The target is a cobalamin biosynthesis protein from Cyanophyceae.

Target sequence: MPSHSRVLWIGIGCKRGTTREMLETAITEVLQKNHLAIEEVAGIATIDTKVNEVGLIELCRDRNLPLKTYPAEILRTISVPNPSNIVAEVGTPSVAEAAALCAANLPHAKAHQQSHQLLIPKQIFYSAVTVAVVQTQQQI

Starting nanobody, numbered sequentially along the chain: QVQLVESGGGLVQPGRSLRLSCAASGYDIEGFLAAWYRQAPGKQRELVASIGGGGTTGYADSVKGRFTISRDNGKNTVYLQMNSLKPEDTAVYYCNVGVGNYWGQGTQVTVSS

Backbone model:
């Protein structure tokens, strides 16, 4: 019988004061658009300064999603391959992408690895919310 | 099995201090946002203090300068140092450490003459 594994980390960046409703809509839209289920989500990740972001904290609590946060210093060390073509070039990730990679224990995505760690690169909603999704590496 | 156990509450006079502890077991708290909430009789549960995985802290206005949240990942524990306690701080205190909607039993803090 098939079962869901919790292998997805959702990275979030947002403007101060972003409502729970805006965050929930953005996450739901990304999951639905990509045929992903909330049951596959291990948790939410963001930057450490979001400890006061009530909308995000409430969303995570109400949806029973673990919330991880990382200092900017750690997020700045993260790099990703260039997602827009086959020529390998390391790009600077957004907060959402970097936090999701950290939470999935994938701090250095390398240009030459055949990997699906950065499943959904940043998606921007309402000029206020950035969402990214990283799948953890797991043996089948 | 995941477990959060709050402790350190009690009955104290105004102006005194208490230190609350939240011991987690069944998972590693490192990286998770941790928070203390409180609920006074007849009121909704309110966020008191939070600490991120990297150590950034946030506080409700009513406790700024009096309360300090901290974490010790090696002991898998989150703390709330409460100084200059007031009768208005009387509540049951709850912690949450990255496990969504899971709560411990809470610890009662009563500040009374």
């Amino acid at each position: 019988m098939p079962s869901h594994s919790r292998v997805l980390w959702i990275g979030i960046g947002c403007k101060r004061g972003t409502t729970r409703e805006m965050l929930e809509t953005a996450i739901t839209e990304v999951l639905q658009k990509n045929h992903l289920a909330i049951e596959e989500v291990a948790g939410i990740a963001t930057i450490d300064t979001k400890v006061n972001e009530v909308g995000l904290i409430e969303l995570c609590r109400d949806r029973n999603l673990p919330l991880k946060t990382y200092p900017a210093e750690i997020l700045r060390t993260i790099s990703v391959p260039n997602p827009s073509n086959i020529v390998a070039e390391v790009g600077t990730p957004s907060v959402a992408e970097a936090a999701a990679l950290c939470a999935a224990n994938l701090p250095h995505a390398k240009a030459h690895q055949q990997s699906h760690q950065l499943l959904i690169p940043k998606q921007i909603f309402y000029s206020a919310v950035t969402v990214a999704v990283v799948q953890t590496q797991q043996q089948i | 099995q995941v477990q959060l156990v709050e402790s350190g509450g009690g009955l104290v006079q105004p102006g005194r201090s208490l230190r609350l502890s939240c011991a987690a077991s069944g998972y590693d708290i490192e990286g998770f946002l941790a928070a203390w909430y409180r609920q006074a009789p007849g009121k909704q549960r309110e966020l008191v203090a939070s600490i991120g995985g990297g150590g950034t802290t946030g506080y409700a206005d009513s406790v700024k300068g009096r309360f300090t949240i901290s974490r010790d990942n090696g002991k898998n524990t989150v703390y709330l140092q409460m100084n200059s306690l007031k009768p208005e701080d009387t509540a049951v205190y709850y912690c949450n450490v990255g496990v969504g909607n899971y709560w411990g039993q809470g610890t009662q803090v009563t500040v009374s003459s």

Every structure and outcome here comes from computation, and nothing was measured.

The first round makes the edit T56S in the binder's CDR2, and it is predicted to be harmless. Threonine hydrogen-bonds to target D48 through both backbone and side chain and rests against it. Serine, a methyl group smaller, does all of this and also touches target V51. A hydrogen bond from binder Y37 to target R61 disappears at no evident net cost. With nothing gained overall, the starting sequence remains the working design.

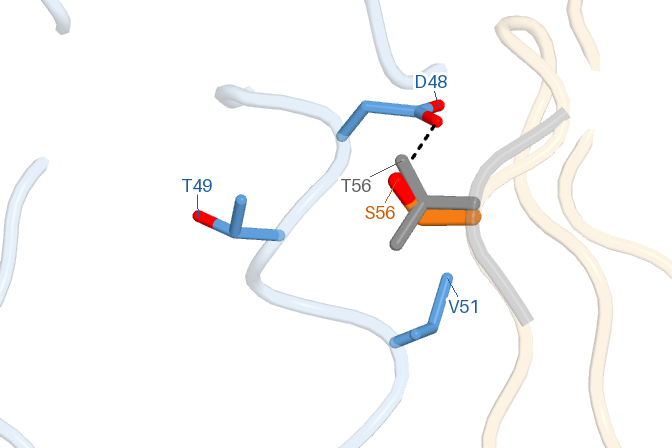
T56S is shown with the old side chain in gray, the new one in orange, and target D48, T49 and V51 in blue. In every panel, a dashed line is a polar contact in that particular model; the text follows the consensus of the predictions, so the two can differ.

S50Y, also in CDR2, is predicted to be very harmful. The serine hydroxyl hydrogen-bonds to the backbone of target V51, whereas with tyrosine the binder cannot be placed reliably on the target. A short side chain bonded to the opposing backbone implies a narrow gap, which probably cannot hold an aromatic ring. The edit is dropped.

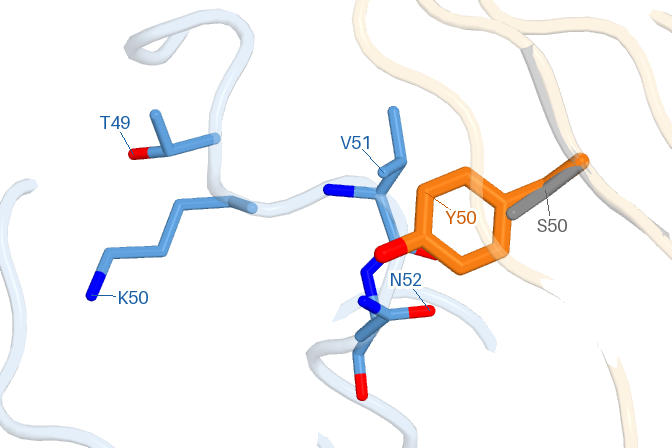
S50Y is laid onto the earlier design's pose, beside target T49, K50, V51 and N52.

For G52Y in the same loop, the prediction is also severe harm. The glycine only grazes target D48, V51 and T69, and the tyrosine variant has no trustworthy bound arrangement. A residue with little contact does not necessarily have free space beside it. Here the lack of a side chain may be what lets CDR2 lie close to the target, and glycine stays.

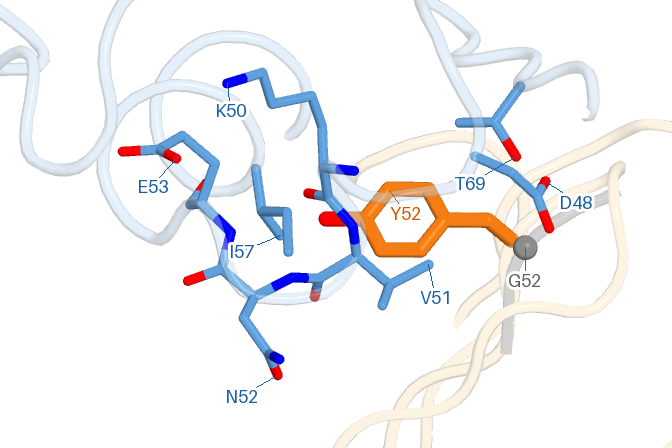
G52Y is overlaid on the earlier design's pose, among target residues including D48, V51, I57 and T69.

The next round tries G54D in CDR2, which is predicted to be strongly harmful. Binder G54 makes a backbone hydrogen bond to target D48, and with aspartate no dependable complex emerges. Placing one carboxylate near another could be unfavorable, but so could adding any side chain to a turn that relies on glycine's flexibility. This edit alone cannot separate those explanations, and it is discarded.

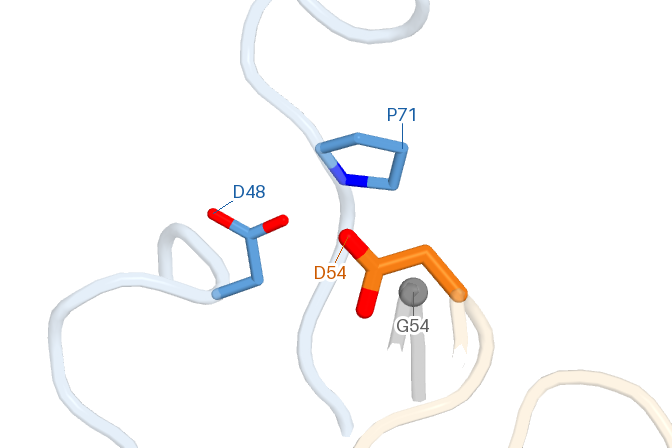
G54D is shown with target D48 and P71.

Putting a ring into CDR2 with T56Y is predicted to be harmful. Tyrosine keeps the backbone hydrogen bond to target D48 and extends its packing to target T49 and V51. However, threonine's side-chain hydrogen bond to D48 is gone, and binder L33 loses contact with target I57. The ring may gain its extra surface by shifting the fit elsewhere, so the working design keeps threonine.

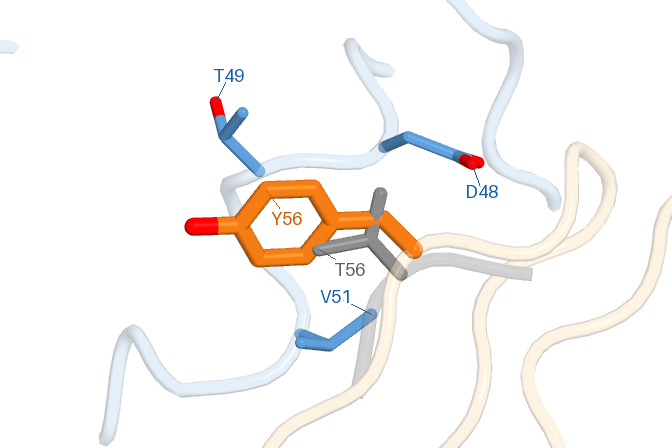
T56Y appears beside target D48, T49 and V51.

G55L, one position earlier in CDR2, is likewise predicted to be harmful. Leucine preserves glycine's backbone hydrogen bond to target D48, but its hydrophobic side chain finds no partner, and binder L33 stops touching target T69. These small changes do not clearly explain the penalty. The edit is set aside.

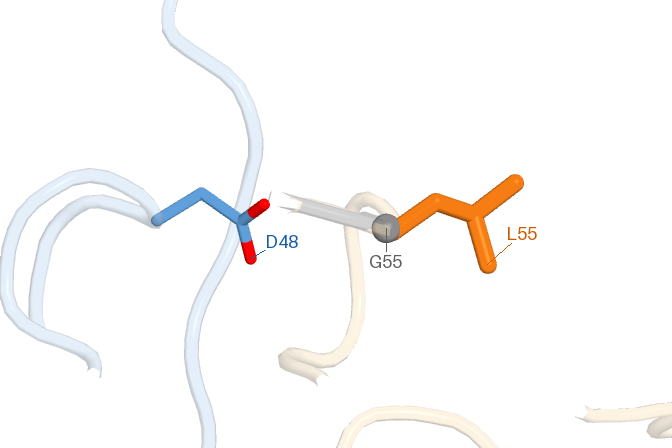
G55L is shown next to target D48.

The CDR2 edit S50T is predicted to be helpful. Threonine makes the same hydrogen bond to the backbone of target V51 that serine does, while the bond between binder Y37 and target R61 is lost, so the contacts do not account for the gain. One possibility is that the added methyl group fills a little space or steadies the hydroxyl, without the crowding suspected for tyrosine. S50T is carried into the working design.

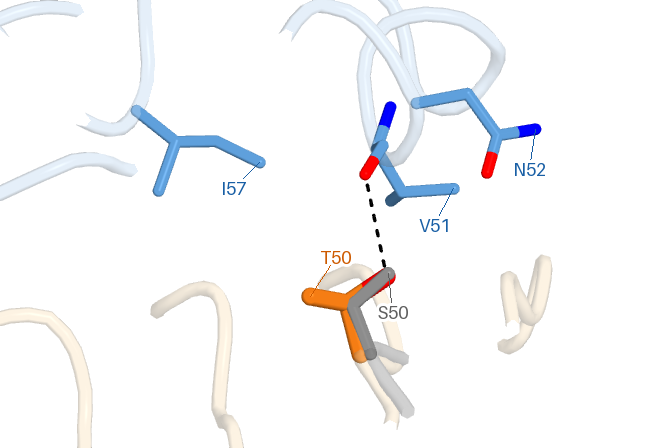
S50T is shown with target V51, N52 and I57.

On this new background, G54T in CDR2 is predicted to be very harmful. Where glycine offers its backbone to target D48, the threonine variant yields no reliable placement. Threonine is uncharged, so charge repulsion cannot explain both this result and that of G54D. The simpler inference is that the turn needs glycine's small size or its unusual range of backbone angles. Binder G54 is retained.

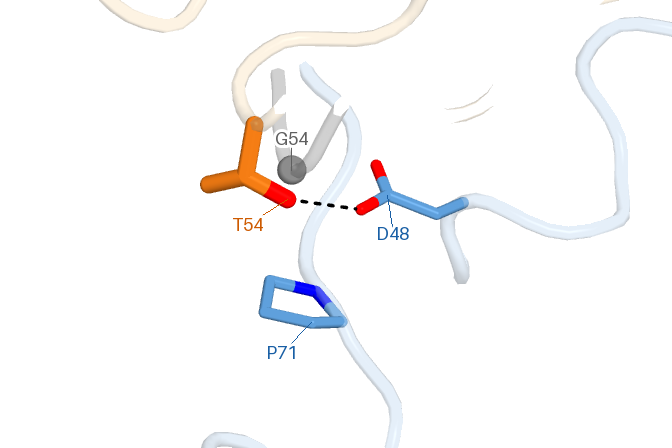
G54T appears with target D48 and P71.

Moving to CDR3, the next round makes G98F, and the edit is predicted to be helpful. Glycine merely brushes target P66. Phenylalanine settles against target I57, C60, R61 and L67, and its backbone hydrogen-bonds to that of L67. These residues, counting the aliphatic stretch of the arginine, offer a largely nonpolar surface that should suit an aromatic ring. Covering it apparently outweighs the loss of binder L33's contact with target T69 and of binder N101's backbone hydrogen bond to target N64. The working design now carries S50T and G98F.

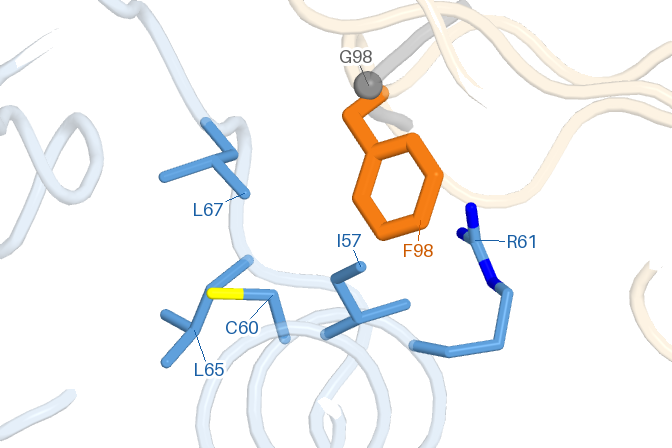
G98F is shown among target I57, C60, R61, L65 and L67.

In CDR1, L33R is predicted to do severe harm. Leucine lies against target V51 and L67 and shares a backbone hydrogen bond with L67, while the arginine variant cannot be positioned with any confidence. Arginine could in principle make the same backbone bond, so the likely trouble is a long, charged side chain in a close, hydrophobic setting. Leucine stays.

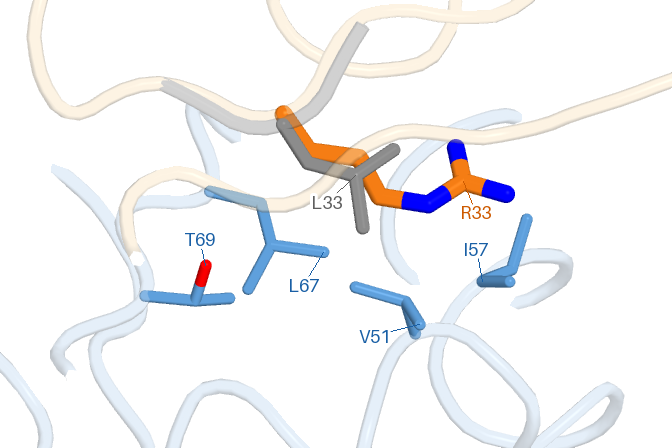
L33R is laid onto the earlier design's pose, with target V51, I57, L67 and T69.

F98E, back in CDR3, is predicted to be strongly harmful. Glutamate keeps the backbone bond and the packing with target L67 but gives up the ring's contacts with target I57, C60 and R61. Target I57 also trades its contact with binder L47 for one with binder L33. Because the backbone bond survives, it seems insufficient by itself. Uncovering the nonpolar patch and setting a charge beside it probably both hurt, and the edit is rejected.

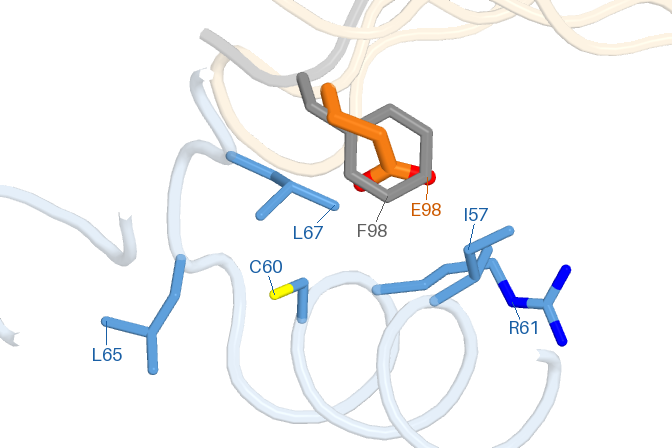
F98E is shown with target I57, C60, R61, L65 and L67.

The CDR1 edit G31D is predicted to be harmless. Aspartate retains glycine's hydrogen bond to the backbone of target T69 and adds contact with target K68 and Y70. An acid beside a lysine looks attractive, but no salt bridge appears, and the new contact may only repay the cost of shedding water. The working design keeps its glycine.

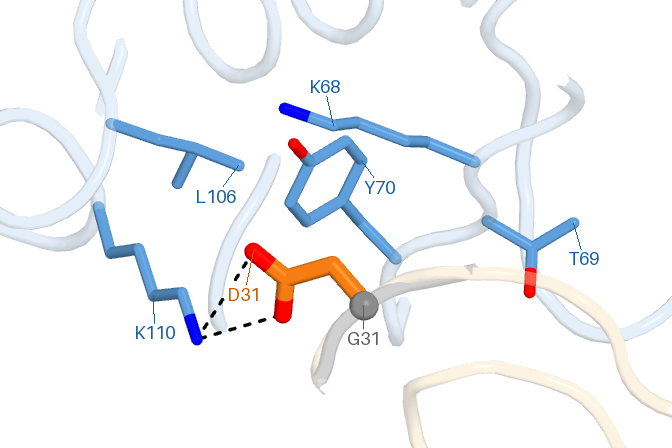
G31D appears with target K68, T69, Y70, L106 and K110.

With F98N in CDR3, the predicted effect is harmful. Asparagine loses both the ring's packing and the backbone bond to target L67, and only skims target L65 and P66. Elsewhere, binder L33 regains target I57 and binder Y37 regains its bond to target R61, while binder L47 and N101 lose contact with target I57 and N64, respectively. A small polar side chain seems unable to replace the ring, though its lack of charge may explain why it costs less than glutamate. Phenylalanine remains.

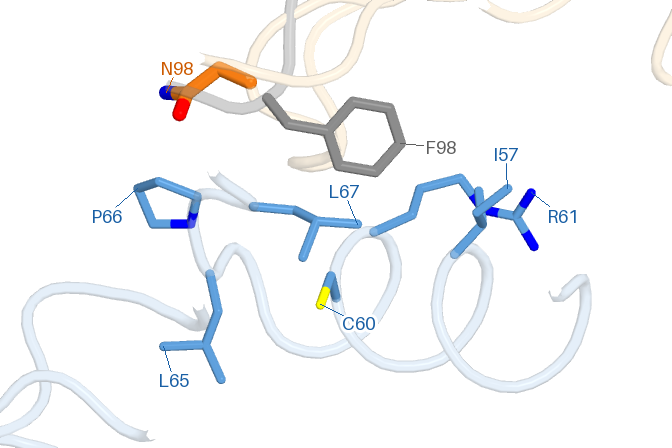
F98N is shown with target I57, C60, R61, L65, P66 and L67.

Next door in CDR3, V99Q is predicted to make no real difference. Valine and glutamine alike make only glancing contact with target P66, so a swap from nonpolar to polar has little to disturb. Adjacent residues can have very different roles, as binder positions 98 and 99 suggest. The edit is not kept.

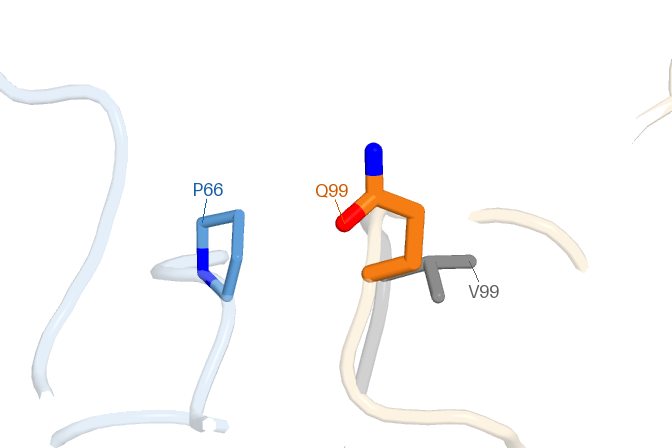
V99Q is shown near target P66.

T56K in CDR2 is predicted to be harmless. In the working design, threonine now touches target V51 as well as D48. Lysine preserves that packing and the backbone bond to D48, but loses the side-chain hydrogen bond and forms no salt bridge. That hydrogen bond therefore looks dispensable, and tyrosine's earlier penalty may reflect its rigid bulk, although it was tried on a different background. Threonine stays.

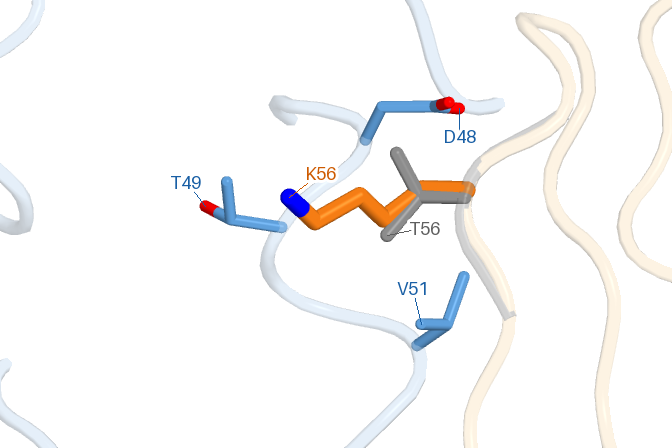
T56K appears beside target D48, T49 and V51.

Another CDR2 edit, G55R, is predicted to be neutral. Like glycine, arginine engages target D48 only through its backbone, and binder L47 loses contact with target I57. The position evidently can accept a large side chain. Arginine may tolerate facing water better than leucine does, but the working design has also changed since G55L. The edit is not carried forward.

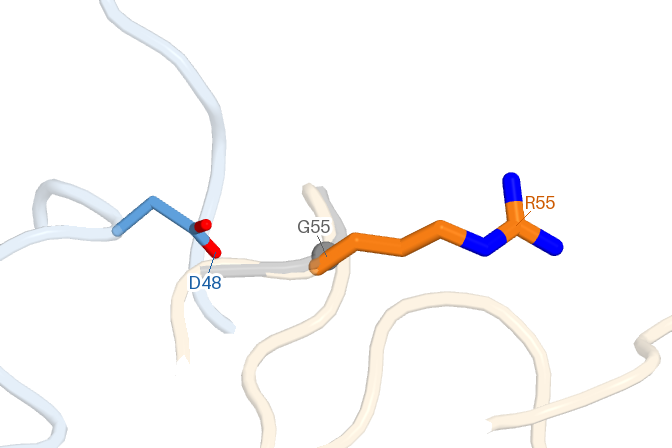
G55R is shown next to target D48.

V99E in CDR3 is also predicted to be harmless. Glutamate, like valine, scarcely reaches target P66. The same residue that is so costly at binder position 98 is tolerated here, probably because it can remain in water. The working design is unchanged.

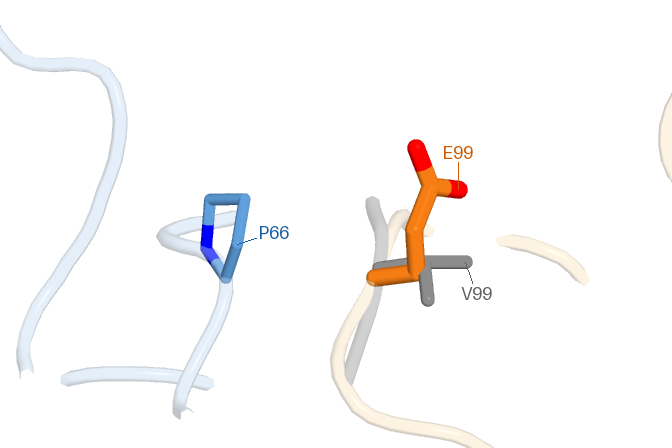
V99E is shown near target P66.

The best design overall combines S50T and G98F. It is predicted to be far better than the starting nanobody, and its interface is modelled with confidence.

Final sequence: QVQLVESGGGLVQPGRSLRLSCAASGYDIEGFLAAWYRQAPGKQRELVATIGGGGTTGYADSVKGRFTISRDNGKNTVYLQMNSLKPEDTAVYYCNVFVGNYWGQGTQVTVSS

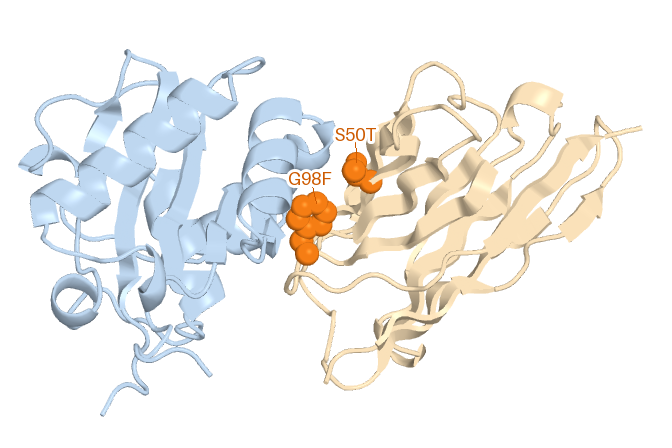
The whole final complex is shown with the target in pale blue, the binder in pale orange, and the side chains changed by S50T and G98F as orange spheres.

Against this target, the predictions favor a binder that pairs hydrophobic packing with backbone hydrogen bonds. Binder position 98 does best with phenylalanine, which covers target I57, C60, R61 and L67, and position 33 suits a nonpolar residue such as leucine against target V51 and L67. Both also bond to the backbone of target L67. Around them, binder G31 bonds to the backbone of target T69, binder F32 rests on target P66 and K68, and binder L47 meets target I57. Binder N96, G100 and W103 gather around target R61, and binder N101 touches target N64. Of these supporting positions, only 31 was varied.

In CDR2, the predictions favor a compact loop that presents its backbone to target D48 from binder positions 53 through 56. Position 50 suits a small hydroxyl-bearing residue that reaches the backbone of target V51, preferably threonine, and positions 52 and 54 are best left as glycine. They disfavor tyrosine at binder positions 50, 52 and 56, leucine at 55, arginine at 33, and polar or charged replacements at 98. Charge is tolerated, without predicted gain, at binder positions 31, 55, 56 and 99, where the backbone seems to do most of the work or the side chain hardly meets the target.